The target was the bacterial Coenzyme Q-binding protein COQ10 START domain-containing protein.

Target sequence: MSAIPKVGWYTPATPNRSLPTHNAMPNVKTSVWINAPLDKVYAIARDNRSFPEFMEDVDSLEVTSETETTVVSDWVGRVPAFNLKVRWTQEDVWNHDTNTCTFTQVKGDYDKMVGSWQFTAEDDGTRFDSVLDYEYSVPGLGPLVGKVIYGLVVKNMEGVLGAIKKRAETQA

Starting antibody Fv, numbered sequentially along each chain: VH: QVQLQESGPGLVKPSQTLSLTCSFSGFSLSTDPVAVGWIRQPSGKGLEWLAHIFWDDEKAYNPSLKSRLTISKDTSKNQVSLKITSVTAADTAVYFCAHMDLLRLAIDYWGQGTLVTVSS VL: DIQMTQSTSSLSASVGDRVTITCRASQSTYASVNWYQQKPGKAVKLLIYYTDKLQSGVPSRFSGSGSGTDYTLTISSLQQEDFATYFCQQTSGYPLTFGQGTKLEIK

The predicted pose of the binder on its target:
């Protein structure tokens, strides 16, 4: 995802680069090692209904459909800097044989959102890997808003992984 | 605590290159969603944004300075540098290094400034 | 380029007065406007970000408002320490630009 072939007006020395011609979605990768067994970490991560209890940037999450492998939920998040609510419907598809979740926005305020969670047994604990690819633009806002949203997305993903880590390491 | 401190030559002759260094602490210019930039103020005049460098090494420059500017960072030393080539008396100003919080789109911490005089 | 214009370069007022400083953008800034205070010999201080958000540690007598192209900074009850120059700034587009400043003088 790191295809930044030509930086336009970000540096005056490359003035002919078109904005916003960079079609690579921002890619956010976050990883944490958790001192808890994989089955416990995986179960906590699957418990979407509890996320608003310990994730301050999530105003609400409501599961609207659930099967053994698929969860559809309605999310309301917040961008504090702009006092904006971000609303989306997310489909999570869990593969219990590989301990993975792939998730995507089926509708909502993102232009595109897709990602994955991978849980791997490692050194008596669990490595939790998160990858998110997204596009988010707001008509009429300037190019700096993309940097703001990227920073918020990174902070939120680190917070989600950190919160799951804390819960897994402190719950019996 | 975020802190920024400018250092520069004080006096520069016309046509030479002005080099400025900003030393900072209290944040990471490699992992935090921030930028460090330079703003200048001629005596008794307003503020002019010059450039900033993002944590991901992207850069932005004021186009009015016609590619005379180069900004760079050395995150191992917590430093940002600005060079201005071919200086004239119009480049005489107080130069501020400043931290920009990208979650708020605001320049929330400023250095105290360093005076640079361009004189024969 | 988005030009920011502060039509008043100098303003005199008394302690206790309500003071309003205005700023006009040459095009819409979508509320991405900040306000700064500068005193001689002191570092510049952020007061208000994103039109009306108060920076931590800034007294509540300071407030901001505006939309589109027209923005204001208000001091509800002027104090002696508020003698300073005030700048607006837009962050909706590059280059980042400031108003020319309004110097507030206490009578």
């Amino acid at each position: 995802m790191s295809a930044i072939p030509k930086v336009g007006w970000y540096t005056p020395a490359t003035p002919n680069r078109s904005l916003p011609t960079h079609n690579a979605m921002p890619n956010v990768k976050t990883s944490v090692w958790i001192n808890a067994p994989l089955d416990k970490v995986y179960a906590i991560a699957r418990d979407n209904r509890s996320f608003p209890e310990f994730m301050e940037d999530v105003d609400s999450l409501e599961v609207t459909s659930e099967t053994e492998t698929t969860v559809v939920s309605d999310w309301v998040g917040r961008v504090p800097a702009f006092n904006l609510k971000v609303r989306w419907t997310q489909e999570d598809v869990w593969n219990h044989d590989t301990n993975t979740c792939t998730f995507t926005q089926v509708k909502g305020d993102y232009d595109k959102m897709v990602g994955s969670w991978q849980f791997t047994a490692e050194d008596d604990g669990t490595r939790f890997d998160s990858v998110l690819d997204y596009e988010y633009s707001v008509p009429g806002l300037g190019p700096l808003v993309g940097k703001v949203i990227y920073g918020l997305v990174v902070k939120n993903m680190e917070g989600v992984l950190g919160a799951i880590k804390k819960r897994a390491e402190t719950q019996a | 605590q975020v802190q920024l401190q400018e250092s520069g030559p004080g006096l520069v002759k016309p046509s030479q290159t002005l080099s400025l260094t900003c030393s900072f602490s209290g944040f990471s210019l490699s992992t935090d969603p921030v930028a460090v930039g330079w703003i200048r103020q001629p005596s008794g005049k307003g503020l002019e944004w010059l450039a900033h460098i993002f944590w991901d090494d992207e850069k932005a420059y004021n186009p009015s300075l016609k590619s005379r500017l180069t900004i760079s960072k050395d995150t191992s030393k917590n430093q940002v540098s600005l060079k201005i080539t071919s200086v004239t008396a119009a480049d005489t100003a107080v130069y501020f290094c400043a931290h920009m919080d990208l979650l708020r789109l605001a320049i929330d911490y400023w250095g105290q400034g360093t005076l640079v005089t361009v004189s024969s | 380029d988005i030009q920011m214009t502060q039509s008043t370069s100098s303003l005199s007022a008394s302690v206790g007065d309500r003071v309003t400083i205005t700023c006009r953008a040459s095009q819409s800034t979508y509320a991405s406007v900040n306000w700064y205070q500068q005193k001689p010999g002191k570092a510049v201080k952020l007061l208000i970000y994103y039109t009306d958000k108060l920076q931590s540690g800034v007294p509540s007598r300071f407030s901001g408002s505006g939309s589109g192209t027209d923005y204001t900074l208000t001091i509800s009850s002027l104090q002696q320490e508020d003698f300073a120059t005030y700048f607006c700034q837009q962050t909706s587009g590059y280059p980042l630009t400031f108003g020319q400043g309004t110097k507030l003088e206490i009578k």

Nothing was measured in the lab: every structure and every effect below was a computational prediction.

The first trial made H:L105F in CDR-H3 (H: and L: mark the binder's heavy and light chains, and target residues have no prefix). This variant was predicted to be a weaker binder than the start. Neither version could be placed reliably on the target, so contacts could not explain the cost of the larger ring. The start remained the working design.

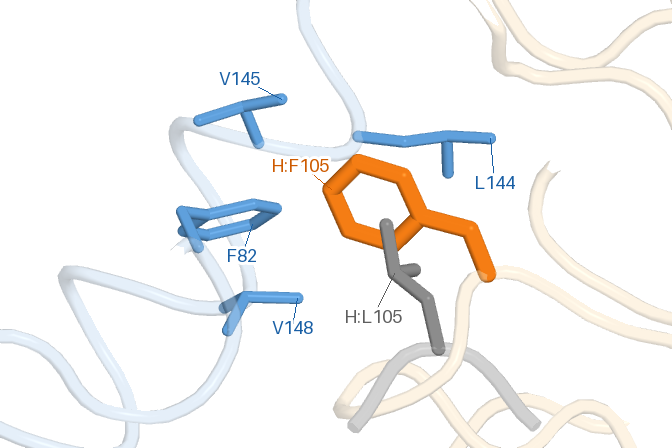
H:L105F is shown with target F82, L144, V145 and V148, with the old side chain in gray, the new one in orange and target residues in blue. Here and below, any dashes link polar atoms that lie close in one sampled model; only those that persist from model to model count as bonds in the text.

Following L:Y94R in CDR-L3, the target was predicted to be bound worse than by the working design. The substitution exchanged an aromatic ring for a flexible, positively charged side chain, but the pose was too uncertain before and after to show why that hurt. It was dropped.

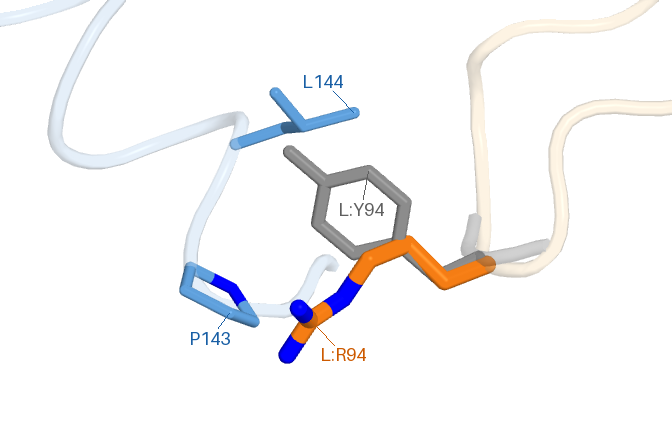
L:Y94R is shown with target P143 and L144, the old binder laid onto the new pose.

Introducing H:P33F + L:S32T gave tighter predicted binding. The model now settled on a pose, in which H:F33 in CDR-H1 lay against the helical residues Y150, G151 and V154, and L:T32 in CDR-L1 met the loop residue F82. Glycine leaves an open patch on a helix, which plausibly suited a flat phenyl ring, though neither substitution could be credited alone. Both were carried forward.

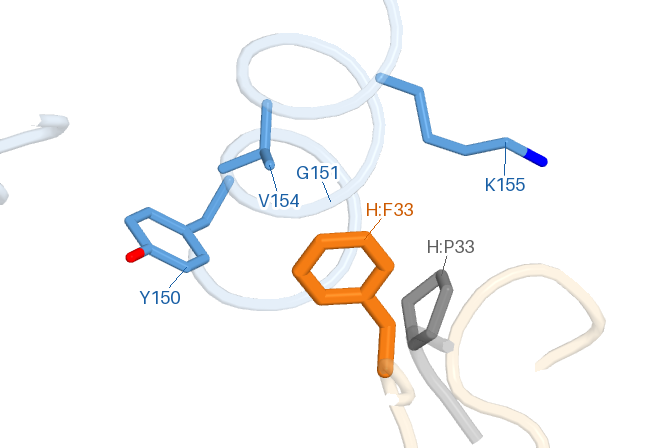
H:P33F is shown with target Y150, G151, V154 and K155.

As a variant of the working design, H:E58D + L:Y30R + L:S92L was a stronger binder in the model. In CDR-H2, the shorter H:D58 kept the salt bridge to K147 and also rested against that lysine. In CDR-L1, L:R30 traded the tyrosine's contact with L141 for a hydrogen bond to the F82 backbone. In CDR-L3, where serine had only grazed L141 and G142, L:L92 brought a nonpolar surface to F82 and L141. Any of these might have helped, and all were kept.

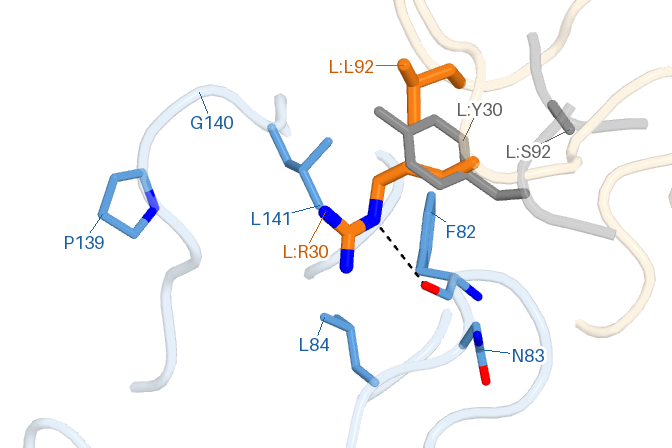
L:Y30R + L:S92L is shown with target F82, N83, L84, P139, G140 and L141.

Following H:L103F in CDR-H3, the target was expected to be bound better than by the working design. Phenylalanine contacted G151 and L152 just as leucine had, while neighbouring H:L102 gained contacts with K147 and V148. The broader ring may have seated the loop more snugly along the helix. The substitution joined the working design.

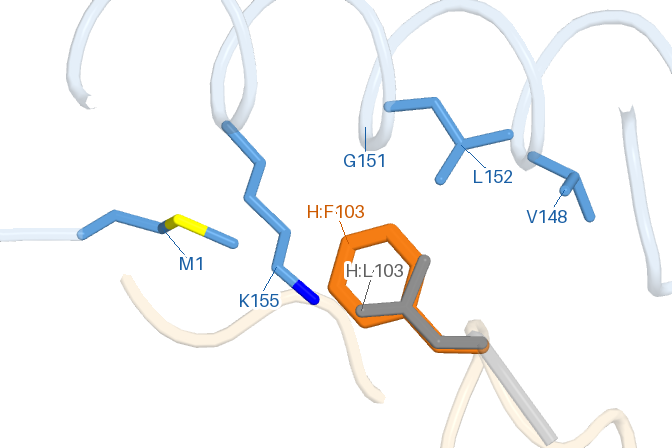
H:L103F is shown with target M1, V148, G151, L152 and K155.

Introducing H:W55Q + L:Y50V gave looser modelled binding. H:W55 in CDR-H2 had lain against K147 and Y150, whereas glutamine made no lasting contact. L:Y50 in CDR-L2 had covered P80 and A81 and hydrogen-bonded to the A81 backbone, whereas valine merely rested on A81. Lost aromatic surface was a likely cause, though the two sites were not separated. The pair was dropped.

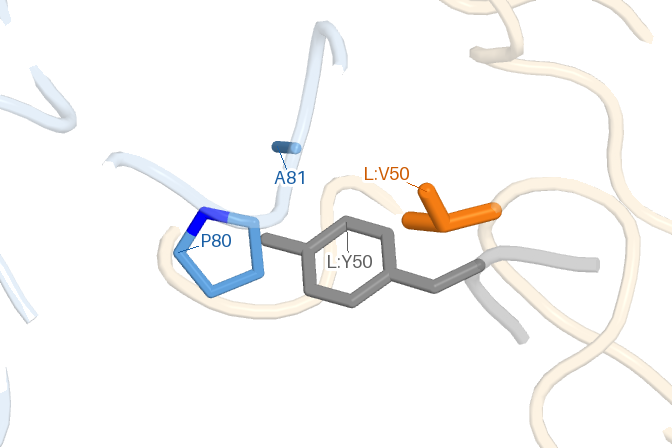
L:Y50V is shown with target P80 and A81.

The L:P95L variant, in CDR-L3, was predicted to be a stronger binder than the working design. Neither residue held a steady contact with the target, but the pose shifted. The target loop residue R17 gained a hydrogen bond with the H:T31 backbone, a contact with H:F33, and a hydrogen bond between its own backbone and H:W55. Meanwhile, L:T32 and L:L92 left F82, and L:Y50 lost its hydrogen bond to A81. The benefit seemed indirect, perhaps because removing proline let the loop rearrange. L:P95L was kept.

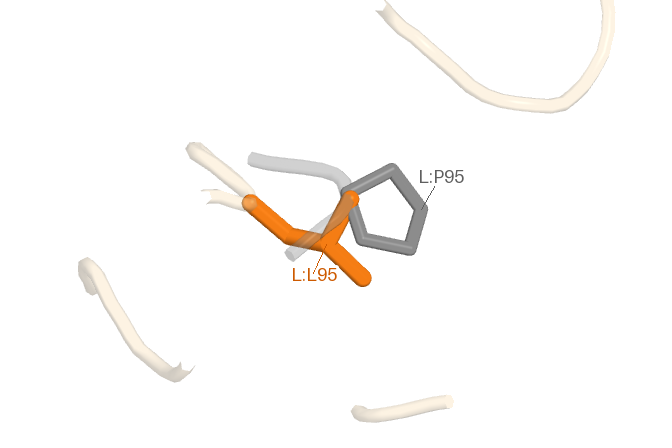
L:P95L is shown with no target residue close enough to be drawn.

Following the reversion H:F103L, the target was predicted to be bound far worse than by the working design. The ring had by now reached K155 as well as G151 and L152, and leucine lost that extra reach. The pose moved: H:M100 and L:T91 met L144 and L:T32 returned to F82, but H:T31 lost R17 and H:F33 lost R17 and V154. Together with the earlier forward substitution, this suggested that the ring helped position the heavy chain. H:F103 stayed.

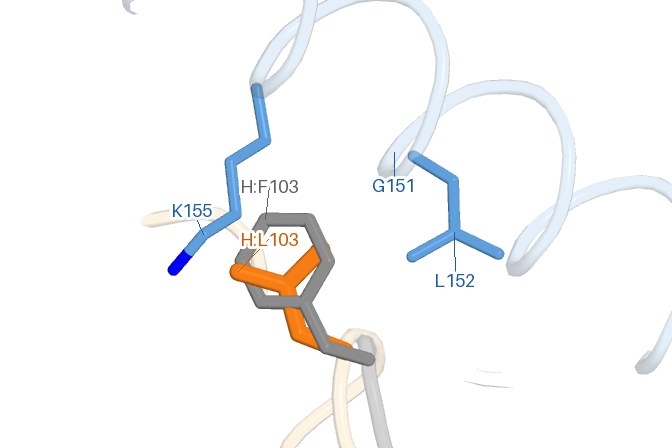
H:F103L is shown with target G151, L152 and K155, the old binder laid onto the new pose.

Introducing L:T32Q + L:L92T left predicted binding about steady. L:Q32 kept the contact and backbone-to-backbone hydrogen bond with A81, while its side chain bonded to the backbone of P80 instead of A81. L:T92 lost leucine's contact with L141. Both changes may have been tolerated, or a gain may have offset a loss. Neither was adopted.

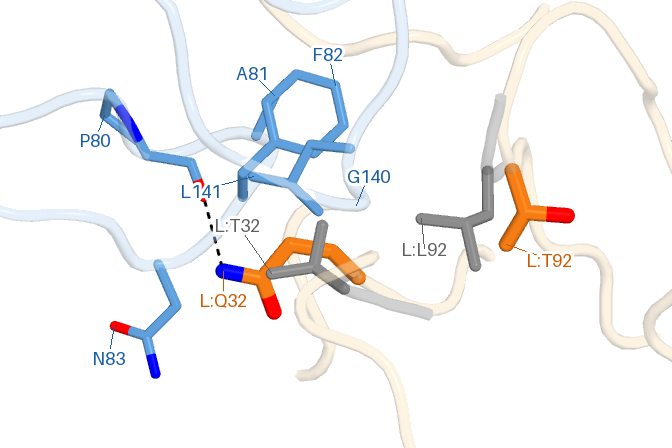
L:T32Q + L:L92T is shown with target P80, A81, F82, N83, G140 and L141.

As a variant of the working design, L:Y50R was computed to be a weaker binder. Tyrosine had covered P80 and A81, but arginine reached only P80. L:T32 also lost its hydrogen bonds to A81, and H:T31 its bond to R17. This small nonpolar patch probably suited a ring better than a charged chain, and tyrosine was retained.

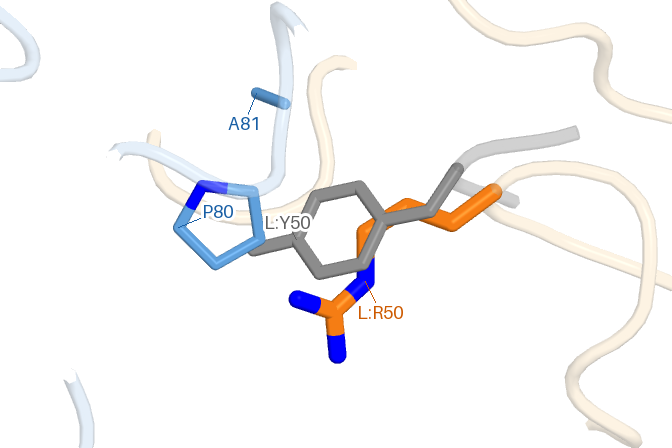
L:Y50R is shown with target P80 and A81.

Following H:F54L in CDR-H2, the target was bound far worse in the model than by the working design. Both side chains contacted L144 and K147, so local contacts did not explain the drop. The pose shifted, bringing H:H52 to L144, L:T32 to F82 and L:L92 to the G142 backbone, while H:T31, H:F33 and H:W55 lost interactions with R17. The ring's shape may have helped set the binder's orientation. The substitution was discarded.

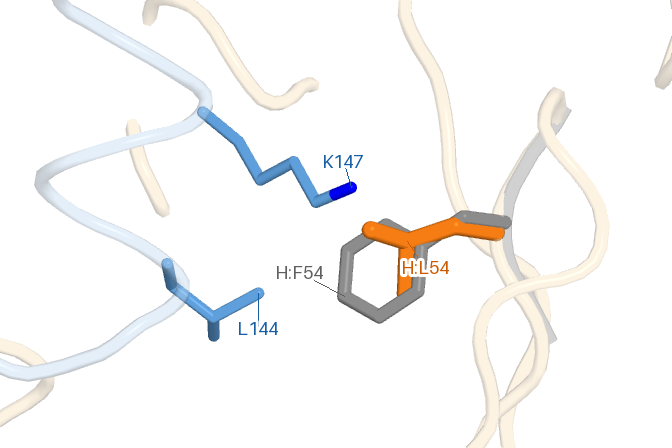
H:F54L is shown with target L144 and K147, the old binder laid onto the new pose.

Introducing H:F103L + H:L105F + L:T32S gave far looser predicted binding. H:L103 only brushed A81, L152 and K155. H:F105 kept F82, L144 and V148 but exchanged A81 for V145, and L:S32 gave up the hydrogen bonds to A81 for a faint touch on F82. In the shifted pose, CDR-L3 gained contacts with L144 and V145, while H:F33 left R17 and Y150. H:F103L alone had already been very costly, so the share of the other substitutions was unclear. None was kept.

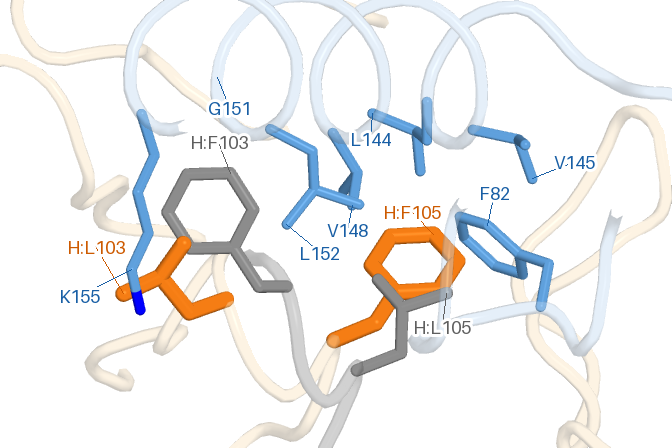
H:F103L + H:L105F is shown with target F82, L144, V145, V148, G151, L152 and K155.

The L:Y94V variant was predicted to be a far weaker binder than the working design. Tyrosine had spanned P143, L144 and K147 at the start of the helix, whereas valine scarcely reached G142 and P143. L:T32 regained F82, but H:T31 lost R17 and H:F33 lost R17 and Y150. Valine apparently could not replace the ring's broad surface, and L:Y94 stayed.

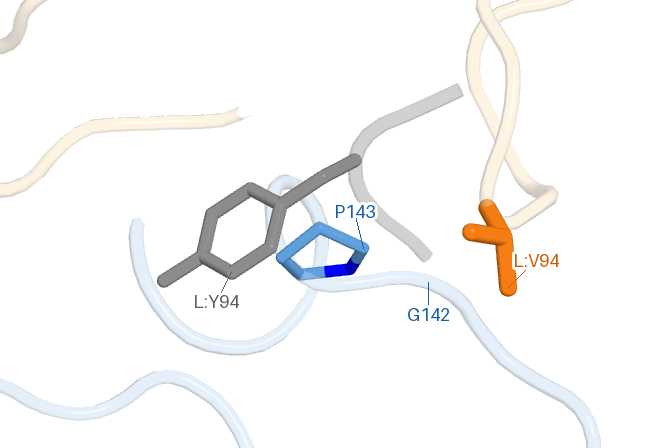
L:Y94V is shown with target G142 and P143, the old binder laid onto the new pose.

Following H:F33A + L:R30V, the target was expected to be bound far worse than by the working design. Alanine kept Y150 but lost R17, G151 and V154. L:V30 still met F82 and L141 but lost L84, and it bonded to N83 through its own backbone, where arginine's side chain had bonded to the N83 backbone. H:T31 and H:W55 also left R17. Both sites lost bulk, so either could have been responsible. The pair was dropped.

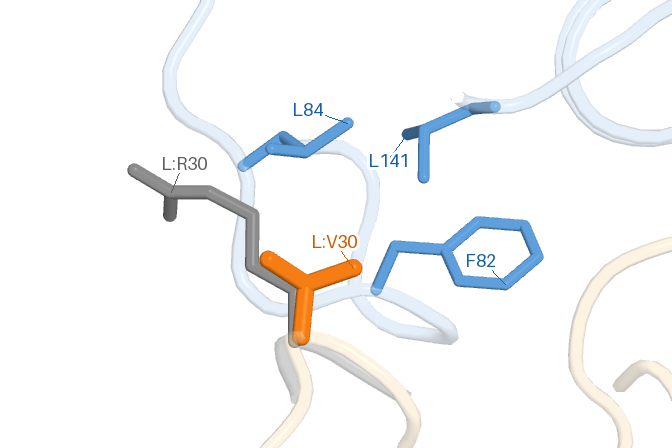
L:R30V is shown with target F82, L84 and L141, the old binder laid onto the new pose.

Introducing H:L102N + H:L105V + L:R30Y gave looser computed binding. H:N102 stayed against K147 and hydrogen-bonded to its backbone but lost V148. H:V105 kept A81 and F82 but lost L144 and V148. L:Y30 exchanged F82 for V138 and bonded to N83 through its own backbone. Heavy-chain interactions with R17 were again lost. Thinner hydrophobic cover on the helix was a plausible cause, although no substitution was isolated. The working design was unchanged.

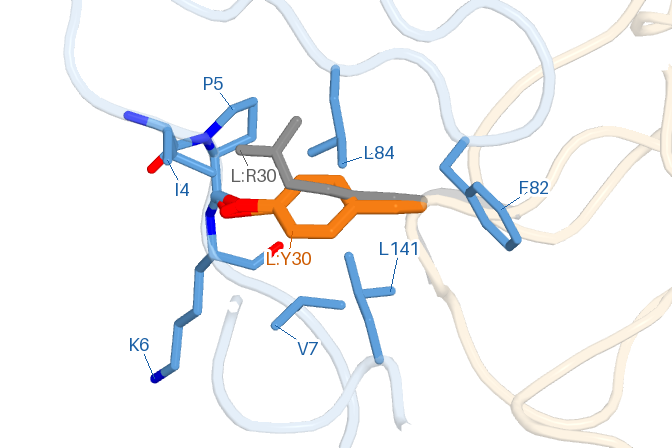
L:R30Y is shown with target I4, P5, K6, V7, F82, L84 and L141, the old binder laid onto the new pose.

The best design overall was the one reached in the seventh trial, carrying H:P33F + H:E58D + H:L103F + L:Y30R + L:S32T + L:S92L + L:P95L. It had a confidently modelled interface and was predicted to bind far better than the start.

Final sequence: VH: QVQLQESGPGLVKPSQTLSLTCSFSGFSLSTDFVAVGWIRQPSGKGLEWLAHIFWDDDKAYNPSLKSRLTISKDTSKNQVSLKITSVTAADTAVYFCAHMDLFRLAIDYWGQGTLVTVSS VL: DIQMTQSTSSLSASVGDRVTITCRASQSTRATVNWYQQKPGKAVKLLIYYTDKLQSGVPSRFSGSGSGTDYTLTISSLQQEDFATYFCQQTLGYLLTFGQGTKLEIK

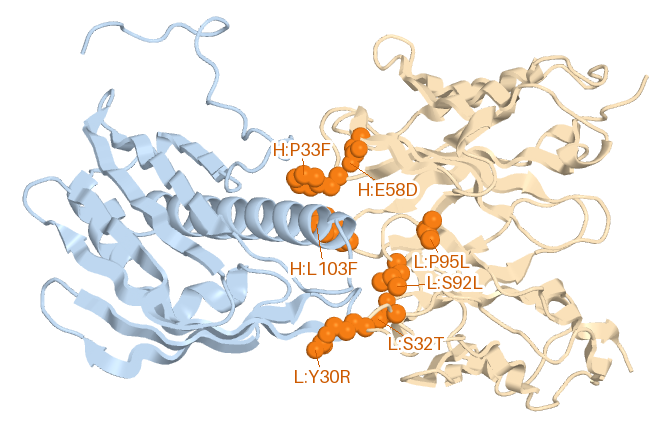
The whole final complex is shown with the target in pale blue, the binder in pale orange and the side chains that differ from the start as orange spheres.

The predictions favored aromatic side chains along the target's helical surface from P143 to K155. The clearest cases were H:F103 over G151, L152 and K155, and H:F54 and L:Y94 around L144 and K147, where each single change to a smaller aliphatic residue sharply weakened predicted binding. H:F33, H:W55 and the leucines H:L102 and H:L105 extended this nonpolar cover, though their evidence came mostly from combined substitutions. The acidic H:D56 and H:D58 paired with K147, but their contributions were not isolated.

On the target loop from P80 to L84, the favored design placed the ring of L:Y50 on P80 and A81 and offered the backbone hydrogen-bonding partners in L:R30 and L:T32. There appeared to be some latitude at L:T32 and L:L92 when they changed together. The predictions also preferred L:L95 to proline, even without a steady target contact. They argued against shrinking the aromatic residues, putting arginine in place of L:Y50 or L:Y94, and disturbing the pose that reached R17: every variant of the best design with weaker predicted binding lost the H:T31 hydrogen bond there, whether as cause or as symptom.